Substitutions in a minibinder against a gammaproteobacterial proteophosphoglycan

The target is a protein from Gammaproteobacteria annotated as a proteophosphoglycan, possibly a single domain of it.

Target sequence: MAEPLFQQLQKLQDEFQGYPPVSSWNPDLCGDMDMIIKADGHWIHEGTEIERQPLVKLFASILKKEGEDYFLITPVEKWRIVVEDVPFLITQAAREEDGDCAQILLTTNTGDVLPLDKMHPLLLKPYGEPSQPIPYIEVRDGLEGRMSRDVYYQLIDWAEPRQPSEPPAKLCQLWLKSNGEEFLLGQY

The site is largely hydrophobic. Target helices supply L5, F6, L9, L12, L55, L58, F59 and I62, strands supply M35, H45 and W79, and loops add F16, P20, W25, I50 and the stretch from T74 to E77.

The starting binder has 63 residues in three helices: MNEKQRESFIVFIELAISYFKGGKEPSEETFDKVLKLFPPSERRRLRRLLRKQYREFFRELKR

The predicted pose of the binder on its target:
Amino acid sequence: MAEPLFQQLQKLQDEFQGYPPVSSWNPDLCGDMDMIIKADGHWIHEGTEIERQPLVKLFASILKKEGEDYFLITPVEKWRIVVEDVPFLITQAAREEDGDCAQILLTTNTGDVLPLDKMHPLLLKPYGEPSQPIPYIEVRDGLEGRMSRDVYYQLIDWAEPRQPSEPPAKLCQLWLKSNGEEFLLGQY
Amino acid sequence: MNEKQRESFIVFIELAISYFKGGKEPSEETFDKVLKLFPPSERRRLRRLLRKQYREFFRELKR
């Protein structure tokens, strides 16, 4: 016990890249926790932001979505929380290779790294005022992340335009390749 | 995840939930439920560990 507890947690999180088996845990609902995941990715508990990132990362690892509800789950407890939009924000993107061989990696605001592939697909959904299509990604088990503005611009830079061959729309499409899959990134 | 990592995550998870659900120490029933996730031979050791780490965690968050 030579170091602070949060430093011990950070070391554990650095060593393990993954999630606890929350899908195998099915405790009874204990109630509601005054916890809000804001659309900008901040976690608010009883009106105060949780600033300790290892704690945010720990809570993010035990999220579970059931229908339209979100929960923090342990093997023995289940607490409902509020999520304004989606629980994750994608804050970084990197690409290895290009063209048909491109492999894009995305990083969440909680430090999780996931590939853009058929297991983590990208889909445009309306967001904001005025409402505009923004890319969202499947992180795990129905939990999604929204692309930050900087990441979205980076993805656009990597995308390839395509012209539809059939009228009536004259909109060009932007298509992004990753891990042997193609994803519609937008229309213009 | 190896068994030691799993024990550590479960400990941190229960400590965090216990603090944020109301700032109260977990009941003995809660400890009993958590400890059933581990072999009987480890439960006495882990109960002591959980109680010690909970007090340290609670103190650290109050700063």

Every structure and binding outcome described here is computed, and none is measured.

Trial 1 combines F12W, A16R and F20Q in the binder's first helix, and is predicted to impair binding greatly. Originally, binder F12 lies among target L5, Q8, L9, L12 and L58, A16 meets target F59, and F20 nestles against target M33, M35, H45, I50, L55 and F59. The variant cannot be placed reliably on the target. Added bulk, charge and polarity probably suit this oily surface poorly, though their effects cannot be separated.

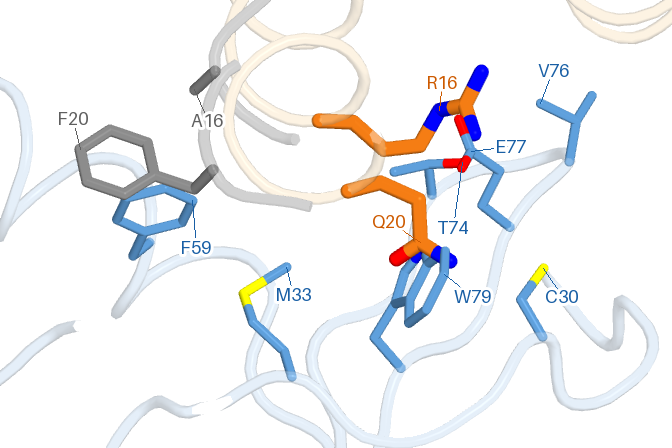
F20Q and A16R laid onto the earlier pose near target M33, F59 and W79, with old side chains gray, new ones orange and target residues blue. The close-ups each come from a single predicted structure, whose polar contacts are dashed; some don't hold up in repeat predictions, and the text doesn't count them.

Trial 2, I10Y, leaves predicted binding about the same. Binder I10 has no consistent partner, whereas the tyrosine reaches target W25 and P75. Meanwhile binder F12 loses target L12, and binder E60 loses its hydrogen bond to the target L5 backbone. The gains and losses may cancel, and I10 stays.

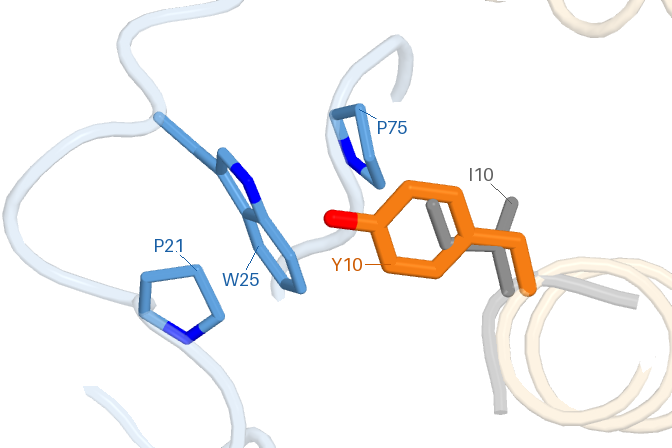
I10Y beside target P21, W25 and P75.

In trial 3, E14L, E56L and E60D together are predicted to impair binding severely. Beforehand, binder E14 hydrogen-bonds to target T74, E60 contacts target L5 and F6, and E56 has no stable contact. No dependable pose emerges afterward. Leucine cannot make the side-chain hydrogen bond and aspartate has less reach, so either could contribute.

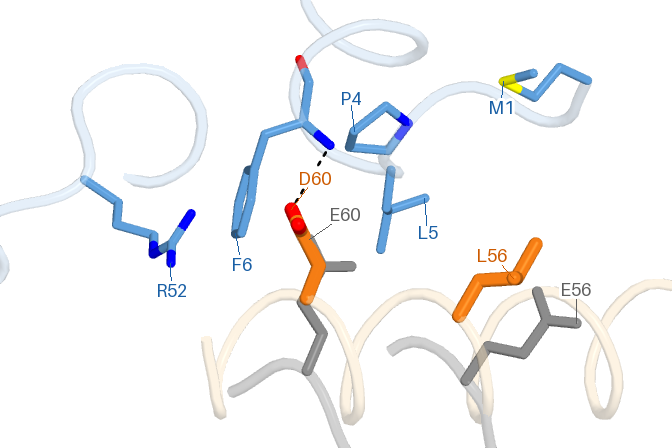
E60D and E56L near target L5, F6 and R52.

Trial 4 makes Q5N, F20T and E56W, and a large impairment of binding is predicted. Binder Q5 originally rests on target L12, but the variant's placement is too uncertain to give new contacts. One plausible cause is that threonine cannot fill the hydrophobic pocket occupied by binder F20. The starting binder remains the best design so far.

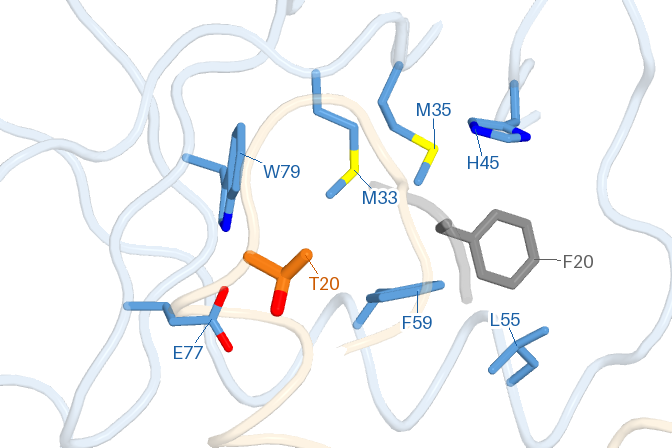
F20T laid onto the earlier pose among target M33, M35, H45, L55 and F59.

Trial 5 brings F9Y, I17V and Q53L, and is predicted to improve binding. Binder F9 touches target L12, F16 and L58. The tyrosine keeps the latter two, adds L9, Q13 and P20, and hydrogen-bonds to target S61. Binder V17 contacts target T74 in place of F59, I62 and L72, while position 53 only grazes the target either way.

Elsewhere, binder Q5 gains a hydrogen bond to target E15, and binder I10 and I13 reach target W25 and P20, respectively. A ring that preserves packing while its hydroxyl finds a polar partner may explain the gain, but the tyrosine is not tested alone. All three substitutions are carried forward.

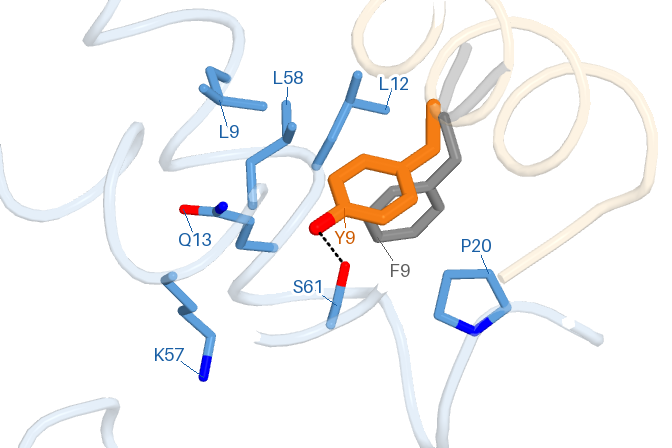
F9Y among target L9, Q13, P20, L58 and S61.

Trial 6, R63Q, makes no appreciable difference to predicted binding. Neither side chain at the binder's last position holds a contact with the target, and R63 is retained.

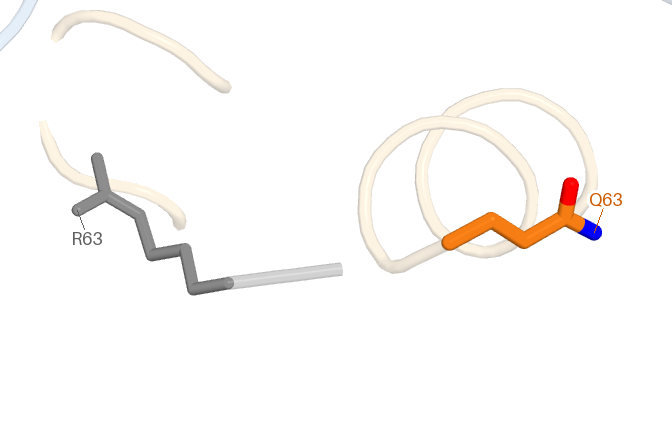
R63Q with the old binder laid onto the new pose and no target residue close enough to draw.

Trial 7 places L37R in the second helix and is predicted to impair binding. Both residues lie against target P75, so the contacts alone do not explain the loss. Leucine may be the better match for the nonpolar proline ring, and it stays.

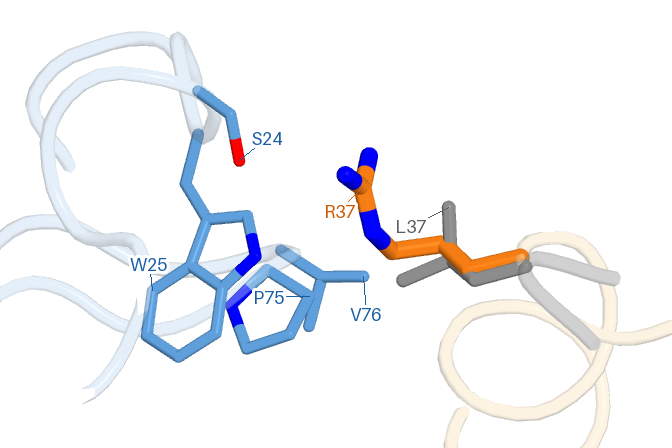
L37R near target W25, P75 and V76.

With Q5R, E56A and F57V, trial 8 is predicted to impair binding sharply. Binder R5 forms a salt bridge with target E15, replacing the glutamine's hydrogen bond and its contact with target L12. In the third helix, A56 only brushes target L5, which E56 rests against, and V57 keeps L5 but loses target F6. Binder Y9 also loses target P20 and S61. The salt bridge and a few new contacts elsewhere apparently cannot compensate, and the set is dropped.

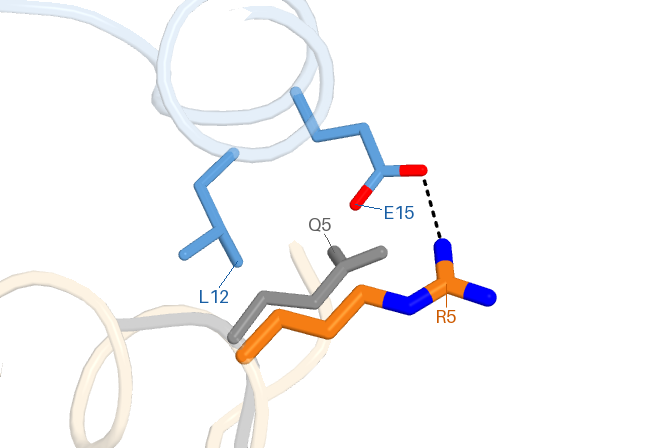
Q5R beside target L12 and E15.

Trial 9, E14D, is predicted to impair binding. Aspartate keeps the hydrogen bond to target T74 and no longer sits close to the like charge of target E77, which looks favorable. However, binder K21 exchanges its salt bridge with E77 for a hydrogen bond to the target D32 backbone, and binder Y9 loses target P20. These shifts do not establish a cause. E14 remains.

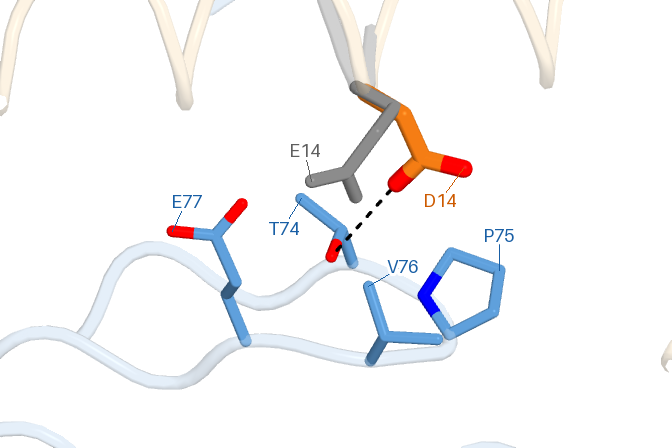
E14D alongside target T74, P75, V76 and E77.

Trial 10 introduces K52Q, and predicted binding is essentially unchanged. The lysine skims target A2 and Q8, and the glutamine skims only Q8, so little seems to depend on this charge. K52 is kept.

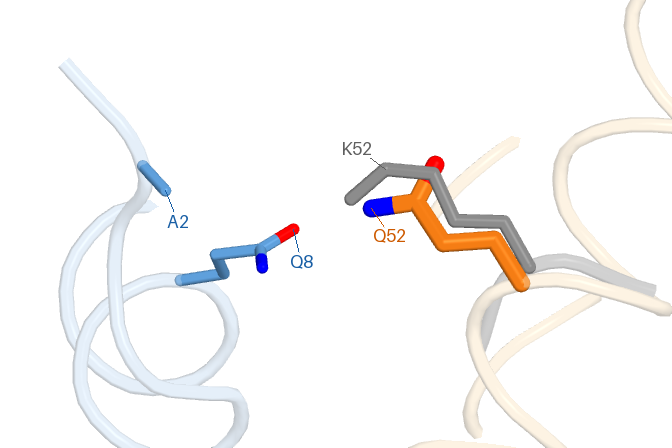
K52Q near target A2 and Q8.

In trial 11, F20E is predicted to impair binding greatly. The phenylalanine contacts target M33, H45, I50, L55 and F59, with a backbone hydrogen bond to H45, while the glutamate variant finds no reliable placement. Burying a carboxylate in place of the ring is probably costly. This single substitution isolates position 20 and supports the suspicion that losing F20 contributes in trials 1 and 4.

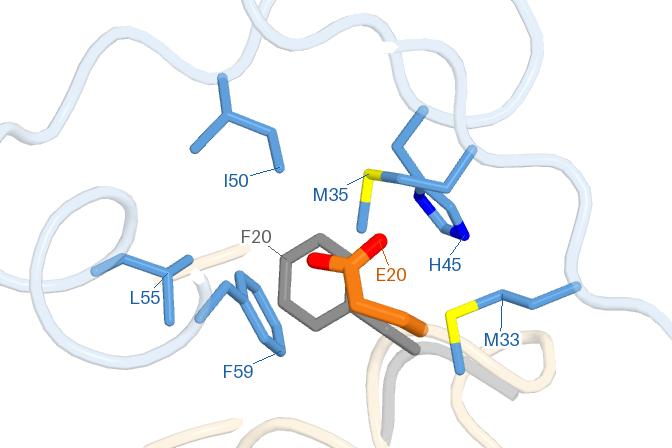
F20E among target M33, H45, I50, L55 and F59.

Trial 12, R6K, is predicted to leave binding much as it is. The arginine's marginal contact with target F16 disappears, as does the contact of binder E60 with target F6, at no evident cost. The best design so far is still that of trial 5.

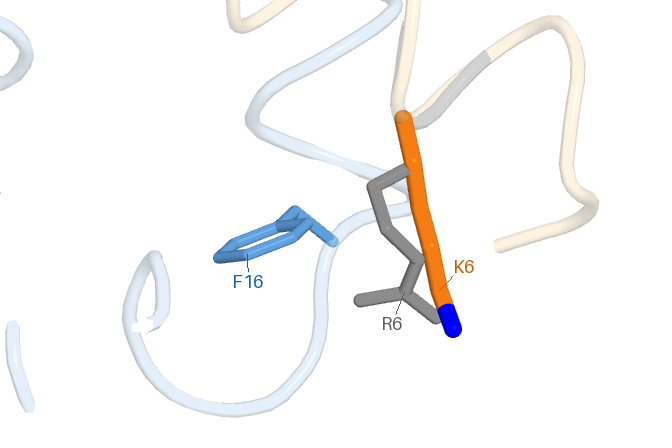
R6K near target F16.

Trial 13 makes S8E, which is predicted to improve binding. The serine rests on target L12 and the glutamate hardly reaches it, but binder M1 gains a backbone-to-backbone hydrogen bond with target E15. The benefit may therefore be indirect, through the seating of the binder's N-terminus. E8 is carried forward.

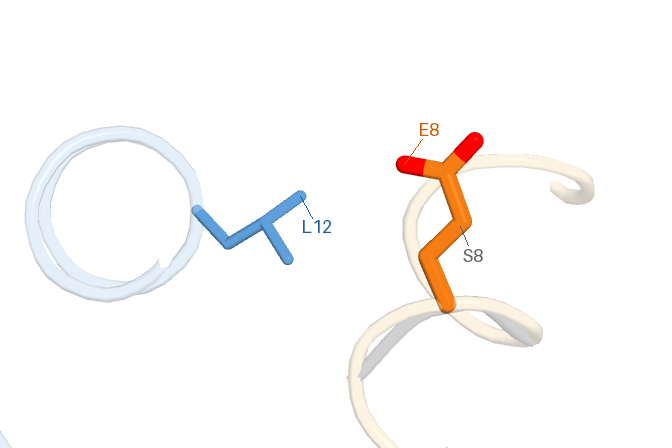
S8E beside target L12.

Trial 14 combines Q5W, I10W and A16V, and a large impairment of binding is predicted. Binder W5 loses the hydrogen bond to target E15, W10 contacts target P20, P21 and W25 but loses P75, and V16 adds target L55 to L58 and F59. Binder M1 loses its backbone hydrogen bond, and F12 loses target Q8 and L12. The larger side chains may collectively unseat the first helix, and none is kept.

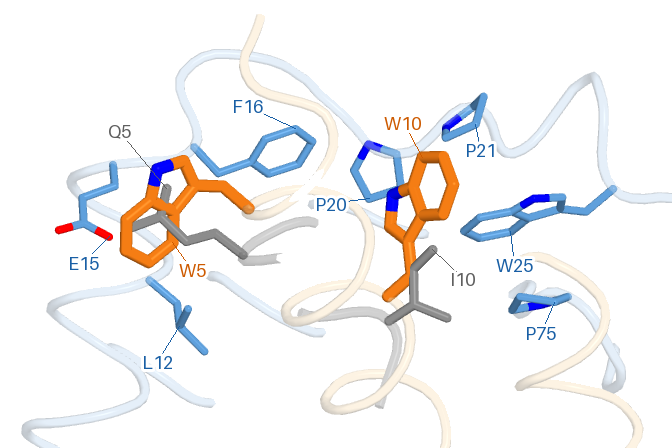
I10W and Q5W with target L12, E15, P20, P21 and W25.

Trial 15, P40G in the third helix, is predicted to improve binding. Neither residue makes a lasting target contact. Binder K21 trades target E77 for the D32 backbone, but the same trade accompanies an impairment in trial 9, so the contacts do not explain the gain. Glycine might let the helices settle differently. It is carried forward.

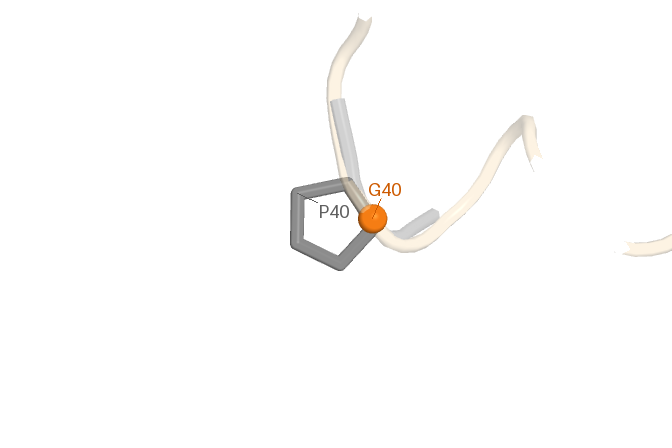
P40G, with no target residue close enough to draw.

The best design overall carries S8E, F9Y, I17V, P40G and Q53L. It is predicted to bind far better than the starting binder, with a confidently modelled interface.

Final sequence: MNEKQREEYIVFIELAVSYFKGGKEPSEETFDKVLKLFPGSERRRLRRLLRKLYREFFRELKR

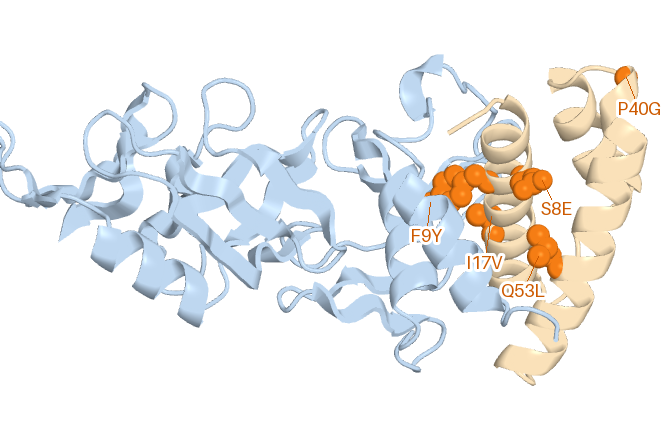
The final complex, with the target pale blue, the binder pale orange and side chains that differ from the start as orange spheres.

The predictions favor a binder whose first helix lays a hydrophobic face across the site. The clearest preference is for phenylalanine at binder position 20, against target H45, I50, L55 and F59. Binder F12, I13 and a small A16 continue that face. Tyrosine at position 9, favored together with V17 and L53, adds a hydrogen bond to target S61.

Around this core, the favored design has binder Q5 hydrogen-bonding to target E15, glutamate at position 8, and glutamate in preference to aspartate at position 14, facing target T74. Nonpolar binder L37 covers target P75, binder F57 and L61 cover target L5 and F6, and glycine is preferred to proline at position 40. The predictions disfavor glutamate at 20 and arginine at 37 and, less separably, combinations that enlarge several first-helix side chains or trim those facing target L5 and F6.